The target is a LURP-one-related family protein from Bacillota.

Target sequence: MKYLMKQKFFSFKQDFYIKNAHGQEAYFVDAEFFTIGFKCKLYDMQNHLKYAIREKLFTLLSDYYIYDANGEEYAIVNQKFTFFKLKINVSSRIGNVSVEGDFFDWNYSIYVNNQLAAVVSRELFTFTDTYTVDVTHEDEAFILSLVCIIDNIIDKRRNNN

Starting minibinder sequence: SRERRKAELVELVLKLRSEINGVMNKISAVAEKLEEDPDNEDAKKQMAYLLGIFSQLVAQFNAAAAEYERLQ

In silico complex, binder last:
Amino acid sequence: MKYLMKQKFFSFKQDFYIKNAHGQEAYFVDAEFFTIGFKCKLYDMQNHLKYAIREKLFTLLSDYYIYDANGEEYAIVNQKFTFFKLKINVSSRIGNVSVEGDFFDWNYSIYVNNQLAAVVSRELFTFTDTYTVDVTHEDEAFILSLVCIIDNIIDKRRNNN
Amino acid sequence: SRERRKAELVELVLKLRSEINGVMNKISAVAEKLEEDPDNEDAKKQMAYLLGIFSQLVAQFNAAAAEYERLQ
């Protein structure tokens, strides 16, 4: 299913909705701005917690932990600086997850166990700095949690310049 | 006090992380120049300089993180 998201949405320091391609609210992101490090929770529209995200403060490059609705560790997103470029690595309970493409330009794909799980691309026909997330994986909330983390990474890199 | 030092280390870690991100952006930009023109001597000198700064910042970050862990 296709979702619409705003570039660098966490820089606006507010909660927000992830909308589908028809403009309908599909998920709610409850962001915490009075904590050390990035912290948010992703809810469905029935107010069920899907995933919680927490940045680990004392790693050189931020690690992000994804917890499921029971508070159990579900995935870890690592950043690596290899061959003078930033790379994103994801380890997860569901297997190998990879991010391929130019994520700093919101043009990338996510694979779960070598199968396409999402395509993230710039929205070319809007003037609102939006991007689309076309999710093909059955756990859409997990994929959208990864996209939230990647957007936070992009925001931090561009703001620190 | 222990709690004041922990708060100082949190501030230091955040500052160092910001500086490291800035240097990484510059390293990536210079690396792109060297990919386009590997014989660019000014870019080679800039890369050596930036890698030196990066190494120093990483050492400071690791020391601050280790001290924070000892105070936990």

Every structure and outcome here is computed by a model rather than measured.

## Variant 1: M24Q

What happens when the binder's M24, on helix 1, becomes glutamine?

Prediction: M24Q leaves predicted binding about the same. The methionine lies against target L61, F81 and R157. Glutamine keeps F81, gives up L61 and hydrogen bonds to R157, while binder N25 loses its packing and side-chain hydrogen bond with that arginine. The gain and losses may cancel. The starting design remains the parent, on which the next swaps are made.

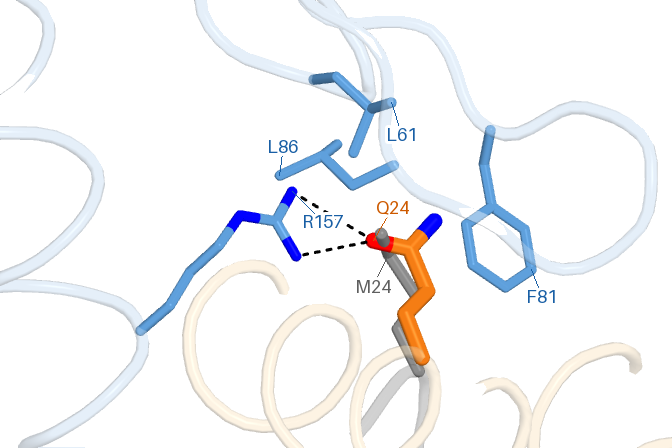
M24Q beside target L61, F81 and R157, with the old side chain gray, the new one orange and target residues blue. Each close-up shows one of several predicted models, with close polar atoms joined by dashes; the discussion ignores those that don't recur across predictions.

## Variant 2: R17K+N21Y+Q46E+V58Y

How does the binder fare with two swaps on each helix?

Prediction: R17K+N21Y+Q46E+V58Y is a better predicted binder and becomes the parent. On helix 1, Y21 keeps the asparagine's contacts with target R157 and N160, reaches L61 and K156, and hydrogen bonds to Q79. Binder K17 loses the arginine's salt bridge to target E55 and its bond to the K56 backbone, but still bonds to S62 and the backbone of L57 and T59.

On helix 2, Y58 touches target L60 as the valine did, and position 46 has no lasting contact either way. Binder I20 also comes to meet target L60. The longer reach of Y21 is a plausible contributor, but no swap can be credited alone.

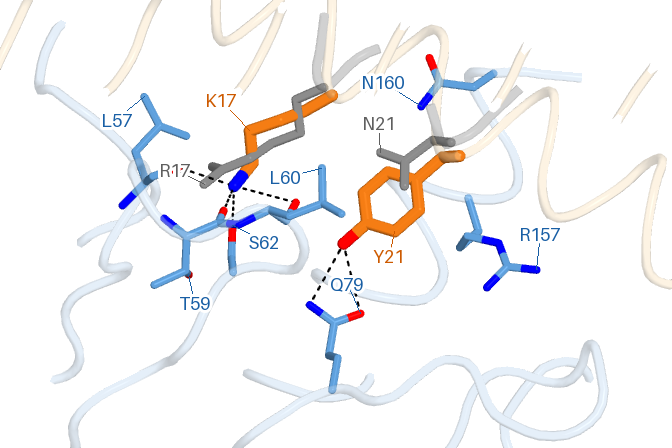
R17K and N21Y with target L57, T59, S62, Q79, R157 and N160.

## Variant 3: Y21E

What if the binder's new Y21 gives way to an acidic side chain?

Prediction: Y21E is about as likely to bind as the parent, by the model, and Y21 stays. Glutamate loses target L61, K156 and Q79, but still lies against R157 and N160 and adds a hydrogen bond to N160. A negative charge near the target's basic K156 and R157 may make up for the missing ring, although no salt bridge appears.

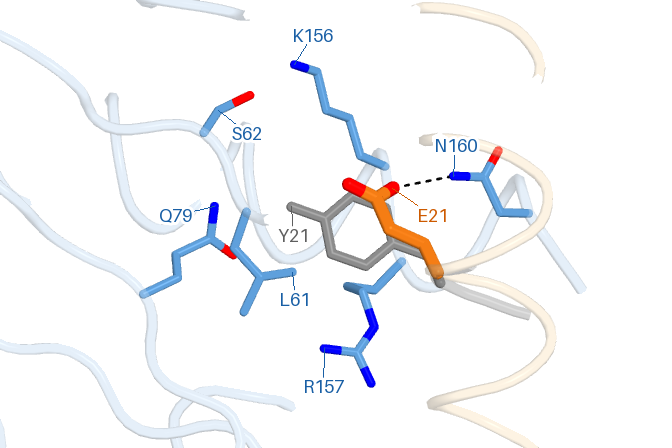
Y21E among target L61, Q79, K156, R157 and N160.

## Variant 4: M24Q

What does glutamine at binder position 24 do in the current parent?

Prediction: M24Q is now predicted to bind far more tightly, and it is carried forward. As before, it trades contact with target L61 for a hydrogen bond to R157 while staying against F81. Binder N25 loses its bond to the side chain of target R157, and binder Y21 leaves target N160.

These changes resemble those in variant 1, so the difference probably lies in the surrounding sequence. One possibility is that Y21 now covers target L61, which would make the methionine's packing there dispensable.

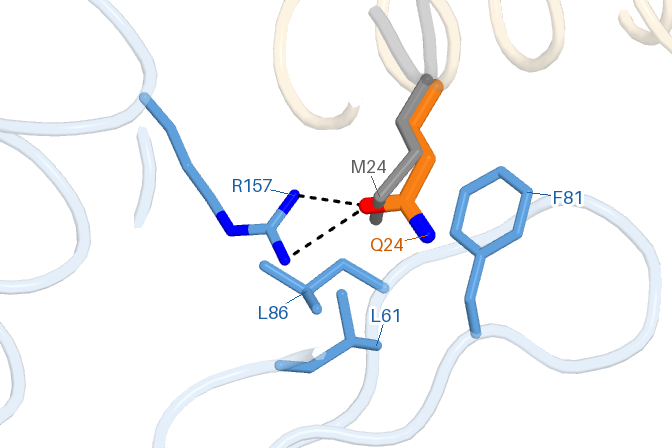
M24Q with target L61, F81, L86 and R157.

## Variant 5: V10I

Does one more carbon at binder position 10 matter?

Prediction: V10I makes no appreciable difference to predicted binding, so the parent keeps valine. Both side chains, near the start of helix 1, rest against target I36 and F58. This hydrophobic patch seems to accept either small branched residue, and the extra carbon finds no new partner.

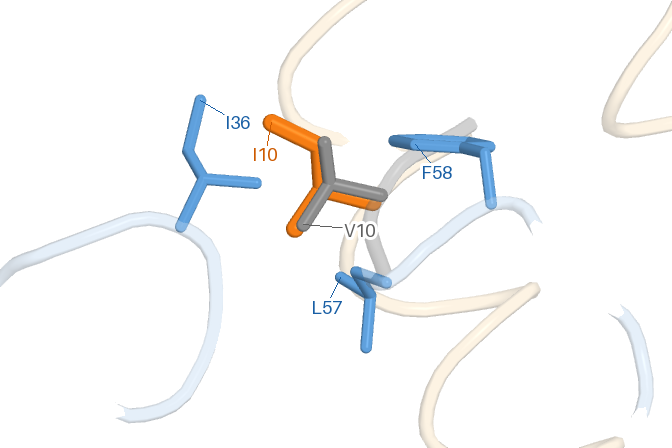
V10I next to target I36, L57 and F58.

## Variant 6: Y21N

What follows from returning binder position 21 to its original asparagine?

Prediction: Y21N is a poorer predicted binder and is set aside. Tyrosine spans target L61, K156 and R157, whereas asparagine reaches only R157, to which it hydrogen bonds. Binder M47 also loses touch with target F84. The short amide's new bond apparently does not repay the surface that the ring covered.

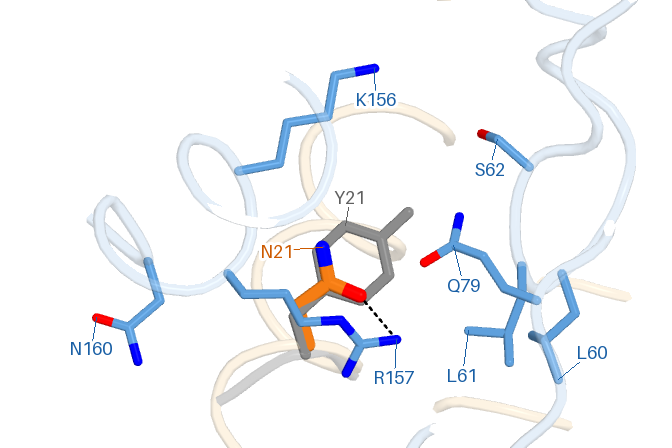
Y21N near target L61, K156, R157 and N160.

## Variant 7: L14Y+Y21L+Q24I+Y68V

How does the binder respond to a ring at position 14 and aliphatic side chains at 21, 24 and 68?

Prediction: L14Y+Y21L+Q24I+Y68V is far less likely to bind, by the model, and the parent stands. In the parent, L14 meets target L57, Y21 spans target L61, K156 and R157, Q24 bonds to target R157, and Y68 touches target F58. The model cannot place the variant reliably, so its contacts are unknown. Isoleucine cannot make the glutamine's hydrogen bond, but any of the swaps could contribute.

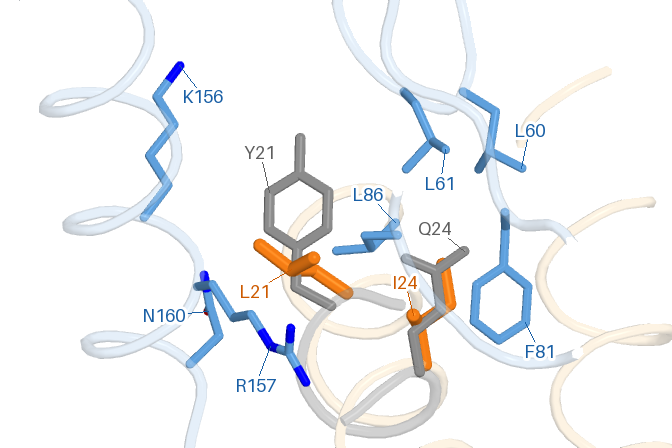
Y21L and Q24I with target L61, F81, K156 and R157.

## Variant 8: F54L

What comes of replacing the binder's F54, on helix 2, with leucine?

Prediction: F54L is predicted to bind more tightly and becomes the parent. Phenylalanine only grazes target L60, while leucine settles against target F81. Binder L51 also gains contact with target F84, and binder Y21 forms a hydrogen bond to the backbone of target L61. The smaller side chain may let helix 2 fit more closely against the target's aromatic rings.

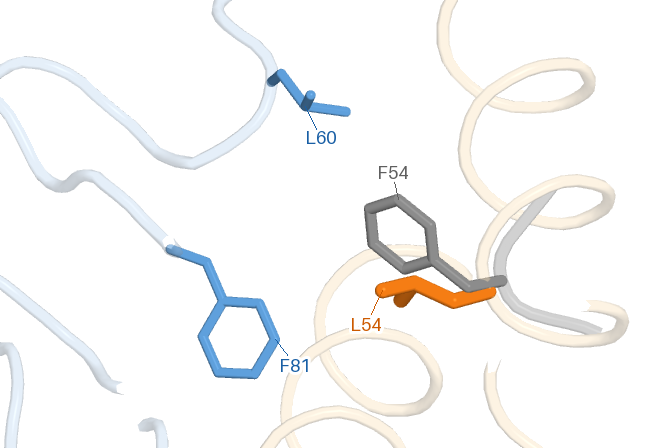
F54L with target L60 and F81.

## Variant 9: V13M+I27M+L54W+Y68M

What is the effect of three methionines and a tryptophan along the binder's contact face?

Prediction: V13M+I27M+L54W+Y68M is predicted to bind more weakly and is not kept. Binder V13 lies against target L57 and F58, but M13 merely brushes L57. W54 loses target F81 and M68 loses target F58, while M27 preserves the contacts with target F81 and F84.

Nearby, binder V10 also leaves target F58, and a hydrogen bond from binder K17 moves from the backbone of target L57 to that of L60. Thinner coverage of the target's F58 and F81 is a likely cause, though the swaps cannot be separated.

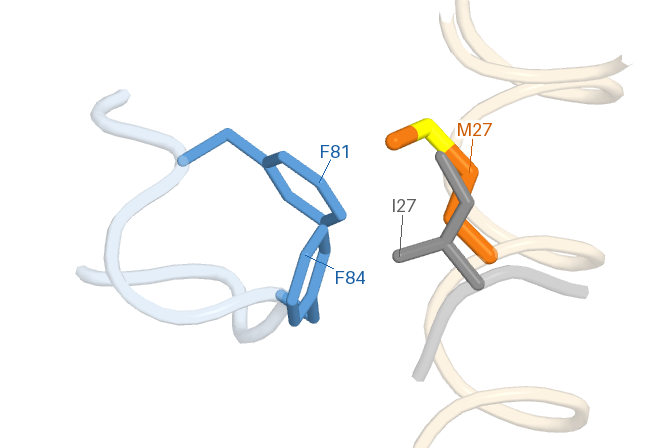
I27M beside target F81 and F84.

## Variant 10: Q24M

With L54 in place, what happens if binder position 24 goes back to methionine?

Prediction: Q24M is a far poorer predicted binder, so glutamine stays. Methionine regains target L61 and keeps F81, but cannot supply the hydrogen bond to R157, which binder N25 takes up again. Binder Y21 shifts its own bond from the backbone of target L61 to Q79. Together with variant 4, this suggests that Q24 supports a favorable polar arrangement that extra hydrophobic contact does not replace.

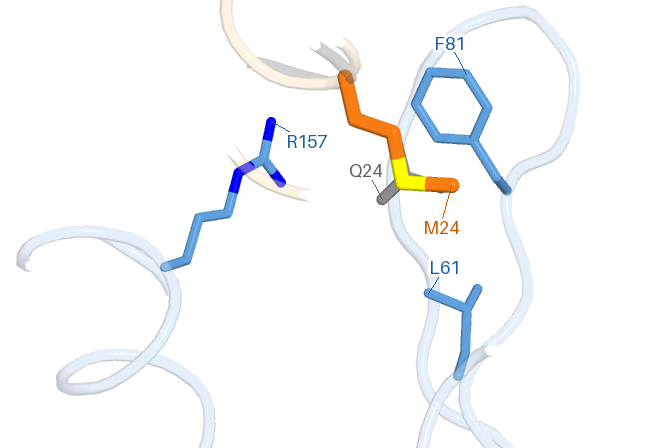
Q24M with target L61, F81 and R157.

## Variant 11: Y21I

How does a branched hydrophobic residue compare with the binder's Y21?

Prediction: With Y21I the design is less likely to bind, by the model, and the parent is unchanged. Isoleucine touches target R157 and N160, but loses K156 and has no hydroxyl to offer the L61 backbone. Binder K17 gains a bond to the backbone of target L60, apparently without making up the difference. Hydrophobicity alone seems insufficient at position 21.

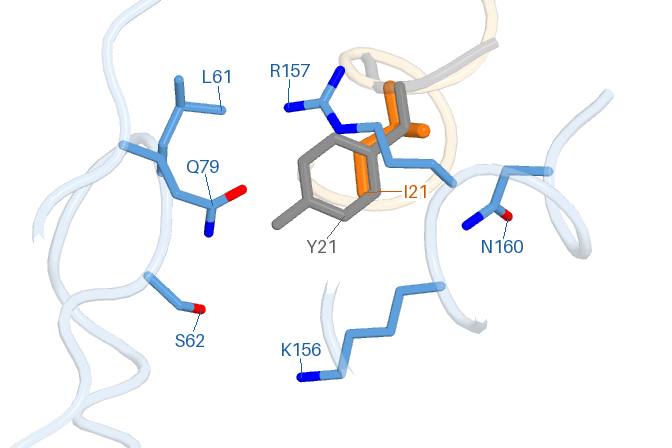
Y21I among target L61, K156, R157 and N160.

## Variant 12: L9M+Y21F+L51Y+F61W

What do three aromatic swaps and a methionine at position 9 do to the binder?

Prediction: Weaker binding is predicted for L9M+Y21F+L51Y+F61W, and it is dropped. F21 lies against target L61, K156 and R157 but lacks the tyrosine's bond to the L61 backbone. Y51 keeps target F84, W61 keeps target F58, T59 and L60, and M9 loses a marginal touch on target F58.

Elsewhere, binder V13 and K17 stop packing against target L57, and binder L54 leaves target F81. Either the missing hydroxyl or a shift caused by the bulkier rings could be responsible.

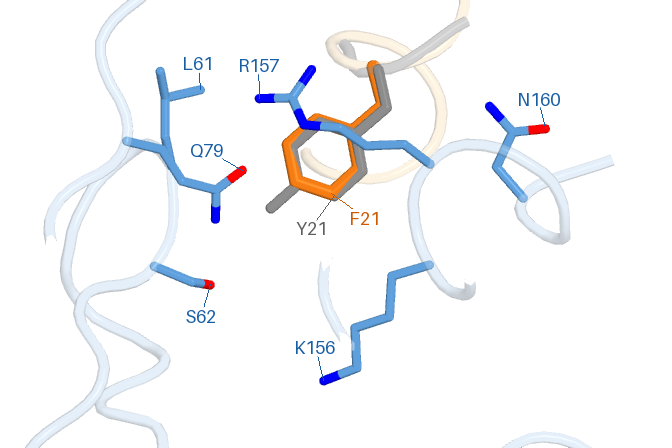
Y21F near target L61, Q79, K156 and R157.

## Variant 13: Y21Q

How does glutamine behave at binder position 21?

Prediction: Y21Q is predicted to bind far more weakly, and tyrosine is retained. Glutamine touches target R157 and hydrogen bonds to N160, but gives up K156 and the L61 backbone. Binder V13 also loses target L57, and binder L54 loses target F81.

Glutamate makes similar local contacts in variant 3 at no evident cost. Its charge may explain the contrast, but that parent has M24 and F54, so the comparison is not a clean one.

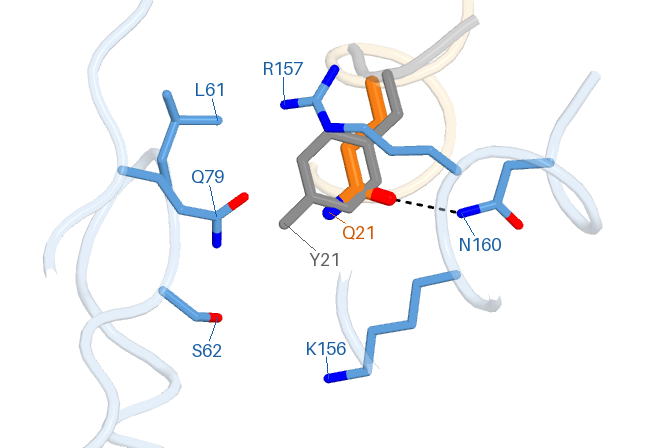
Y21Q with target L61, K156, R157 and N160.

## Variant 14: V10Y

What if the binder's V10 becomes a large aromatic residue?

Prediction: V10Y gives a poorer predicted binder and is not adopted. Tyrosine still touches target I36, but meets L57 in place of F58. Since valine and isoleucine both keep F58 and fare alike, a compact branched side chain seems to suit this spot better than a long ring.

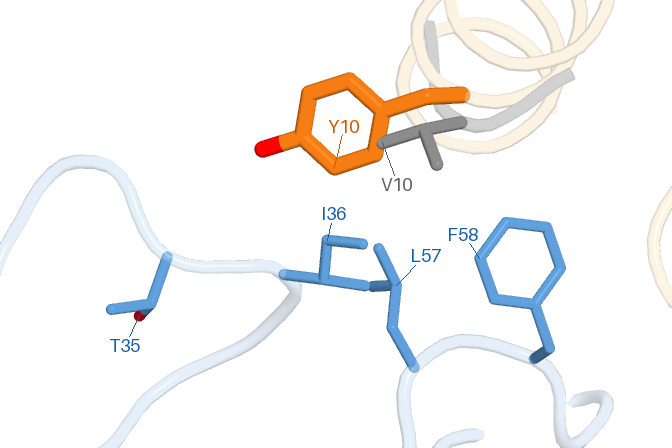
V10Y beside target T35, I36, L57 and F58.

## Variant 15: S28Y

What does tyrosine do in place of the binder's S28, farther along helix 1?

Prediction: The model finds S28Y less likely to bind, so serine remains. Serine hydrogen bonds to the backbone of target F84, whereas tyrosine loses that bond and leans on target K85. Both carry a hydroxyl, but the tyrosine's probably sits too far from the helix to serve the same partner.

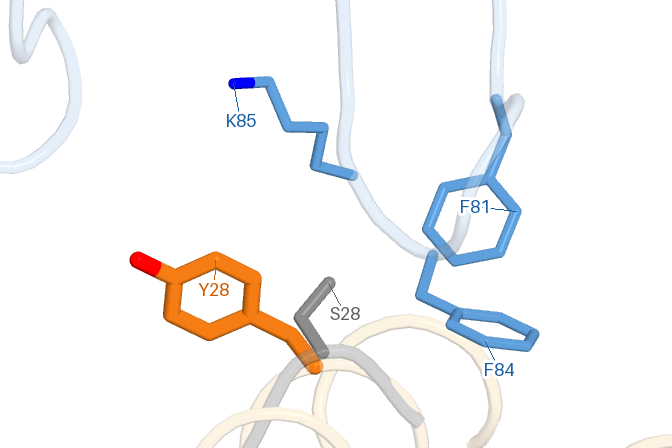
S28Y with target F81, F84 and K85.

## Variant 16: V13I+Q24D+N25D+A59S

How does the binder fare with neighboring aspartates at 24 and 25, plus swaps at 13 and 59?

Prediction: V13I+Q24D+N25D+A59S is a far poorer predicted binder and is discarded. In the parent, Q24 bonds to target R157 and N25 to its backbone, V13 touches target L57 and F58, and A59 has no lasting contact. No dependable bound structure emerges for the variant, so new contacts cannot explain the result. Acids near an arginine might look attractive, but aspartate is shorter than glutamine and cannot donate hydrogen bonds as an amide does.

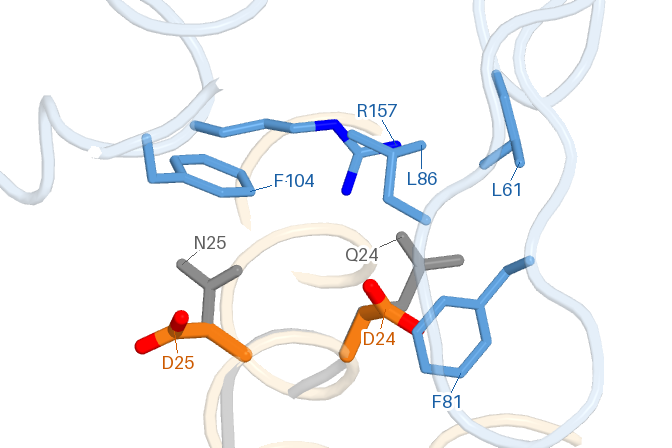
Q24D and N25D, with the variant laid onto the parent's pose, near target L61, F81 and R157.

## Variant 17: I27L

Does it matter where the side chain branches at binder position 27?

Prediction: I27L is predicted to bind about as tightly as the parent, which keeps isoleucine. Both isomers nestle against target F81 and F84, although with leucine the binder's L54 loses contact with F81. The position appears to tolerate either shape of medium hydrophobic side chain.

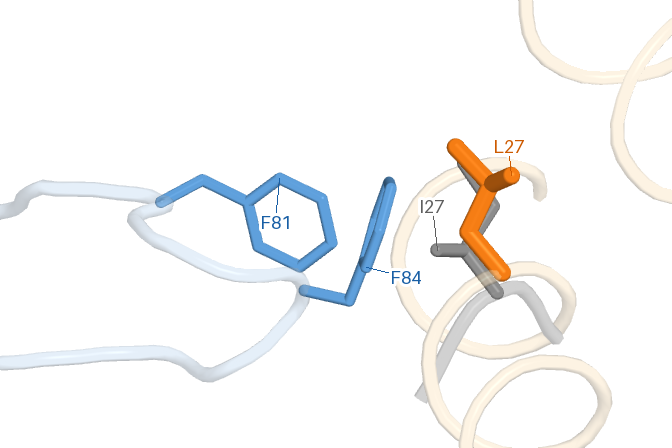
I27L next to target F81 and F84.

## Variant 18: K17R+Y58F+F61A+A65E

What happens when arginine returns to binder position 17 alongside three swaps on helix 2?

Prediction: K17R+Y58F+F61A+A65E is far less likely to bind, by the model, and is not carried forward. In the parent, K17 bonds to target L57, T59 and S62, and binder F61 covers target F58, T59 and L60. Binder Y58 meets target L60, and binder A65 grazes target F58.

The variant's placement is too uncertain to read contacts from. Removing the ring at 61 and adding a charge beside a hydrophobic loop are plausible causes, but neither is tested alone.

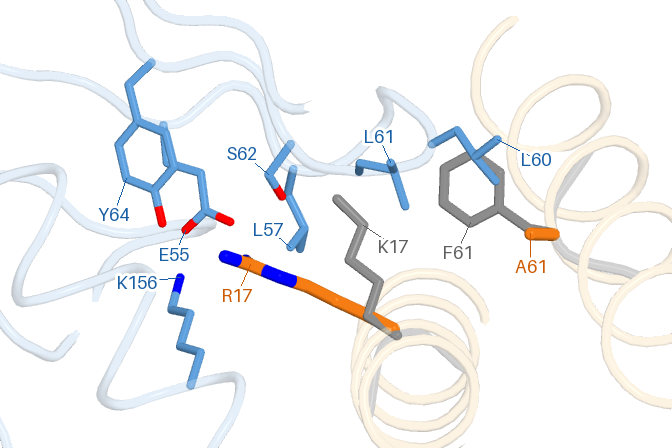
K17R and F61A, with the variant laid onto the parent's pose, near target E55, L57, L60 and S62.

## What does this target want from a binder?

The best predicted binder overall is variant 8, which carries R17K+N21Y+M24Q+Q46E+F54L+V58Y and is predicted to bind far more tightly than the starting design.

Final sequence: SRERRKAELVELVLKLKSEIYGVQNKISAVAEKLEEDPDNEDAKKEMAYLLGILSQLYAQFNAAAAEYERLQ

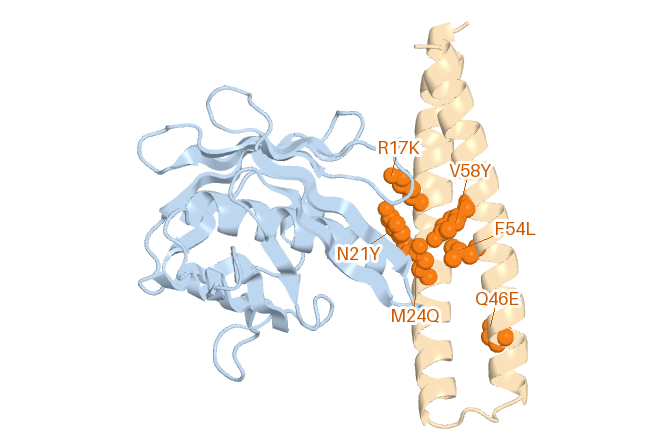
The whole final complex, with the target pale blue, the binder pale orange and the side chains that differ from the start as orange spheres.

The predictions favor hydrophobic cover over two target patches, with well-placed hydrogen bonds between them. The target loop bearing L57, F58 and L60 is met by binder V10, V13, L14, Y58, F61 and Y68, while binder K17 bonds to its backbone. Target F81 and F84 are met by binder I27, A31, M47, L51 and L54. Single swaps favor moderately sized side chains on these patches: valine or isoleucine at 10, isoleucine or leucine at 27, and leucine over phenylalanine at 54.

Among the binder's polar contacts, the strongest preference is for Q24, bonded to target R157, though it appears only once the swaps of variant 2 are present. Position 21 favors tyrosine, whose ring lies along target K156 and R157 while it bonds to the L61 backbone. Only glutamate matches it, in an earlier parent. At 28, the predictions favor a small serine that reaches the backbone of target F84.

They argue against tyrosine at binder positions 10 and 28, asparagine, isoleucine or glutamine at 21, and a return to methionine at 24. Combinations that replace Q24 or strip the ring from binder position 61 are also far poorer predicted binders, although the share of each swap is unknown.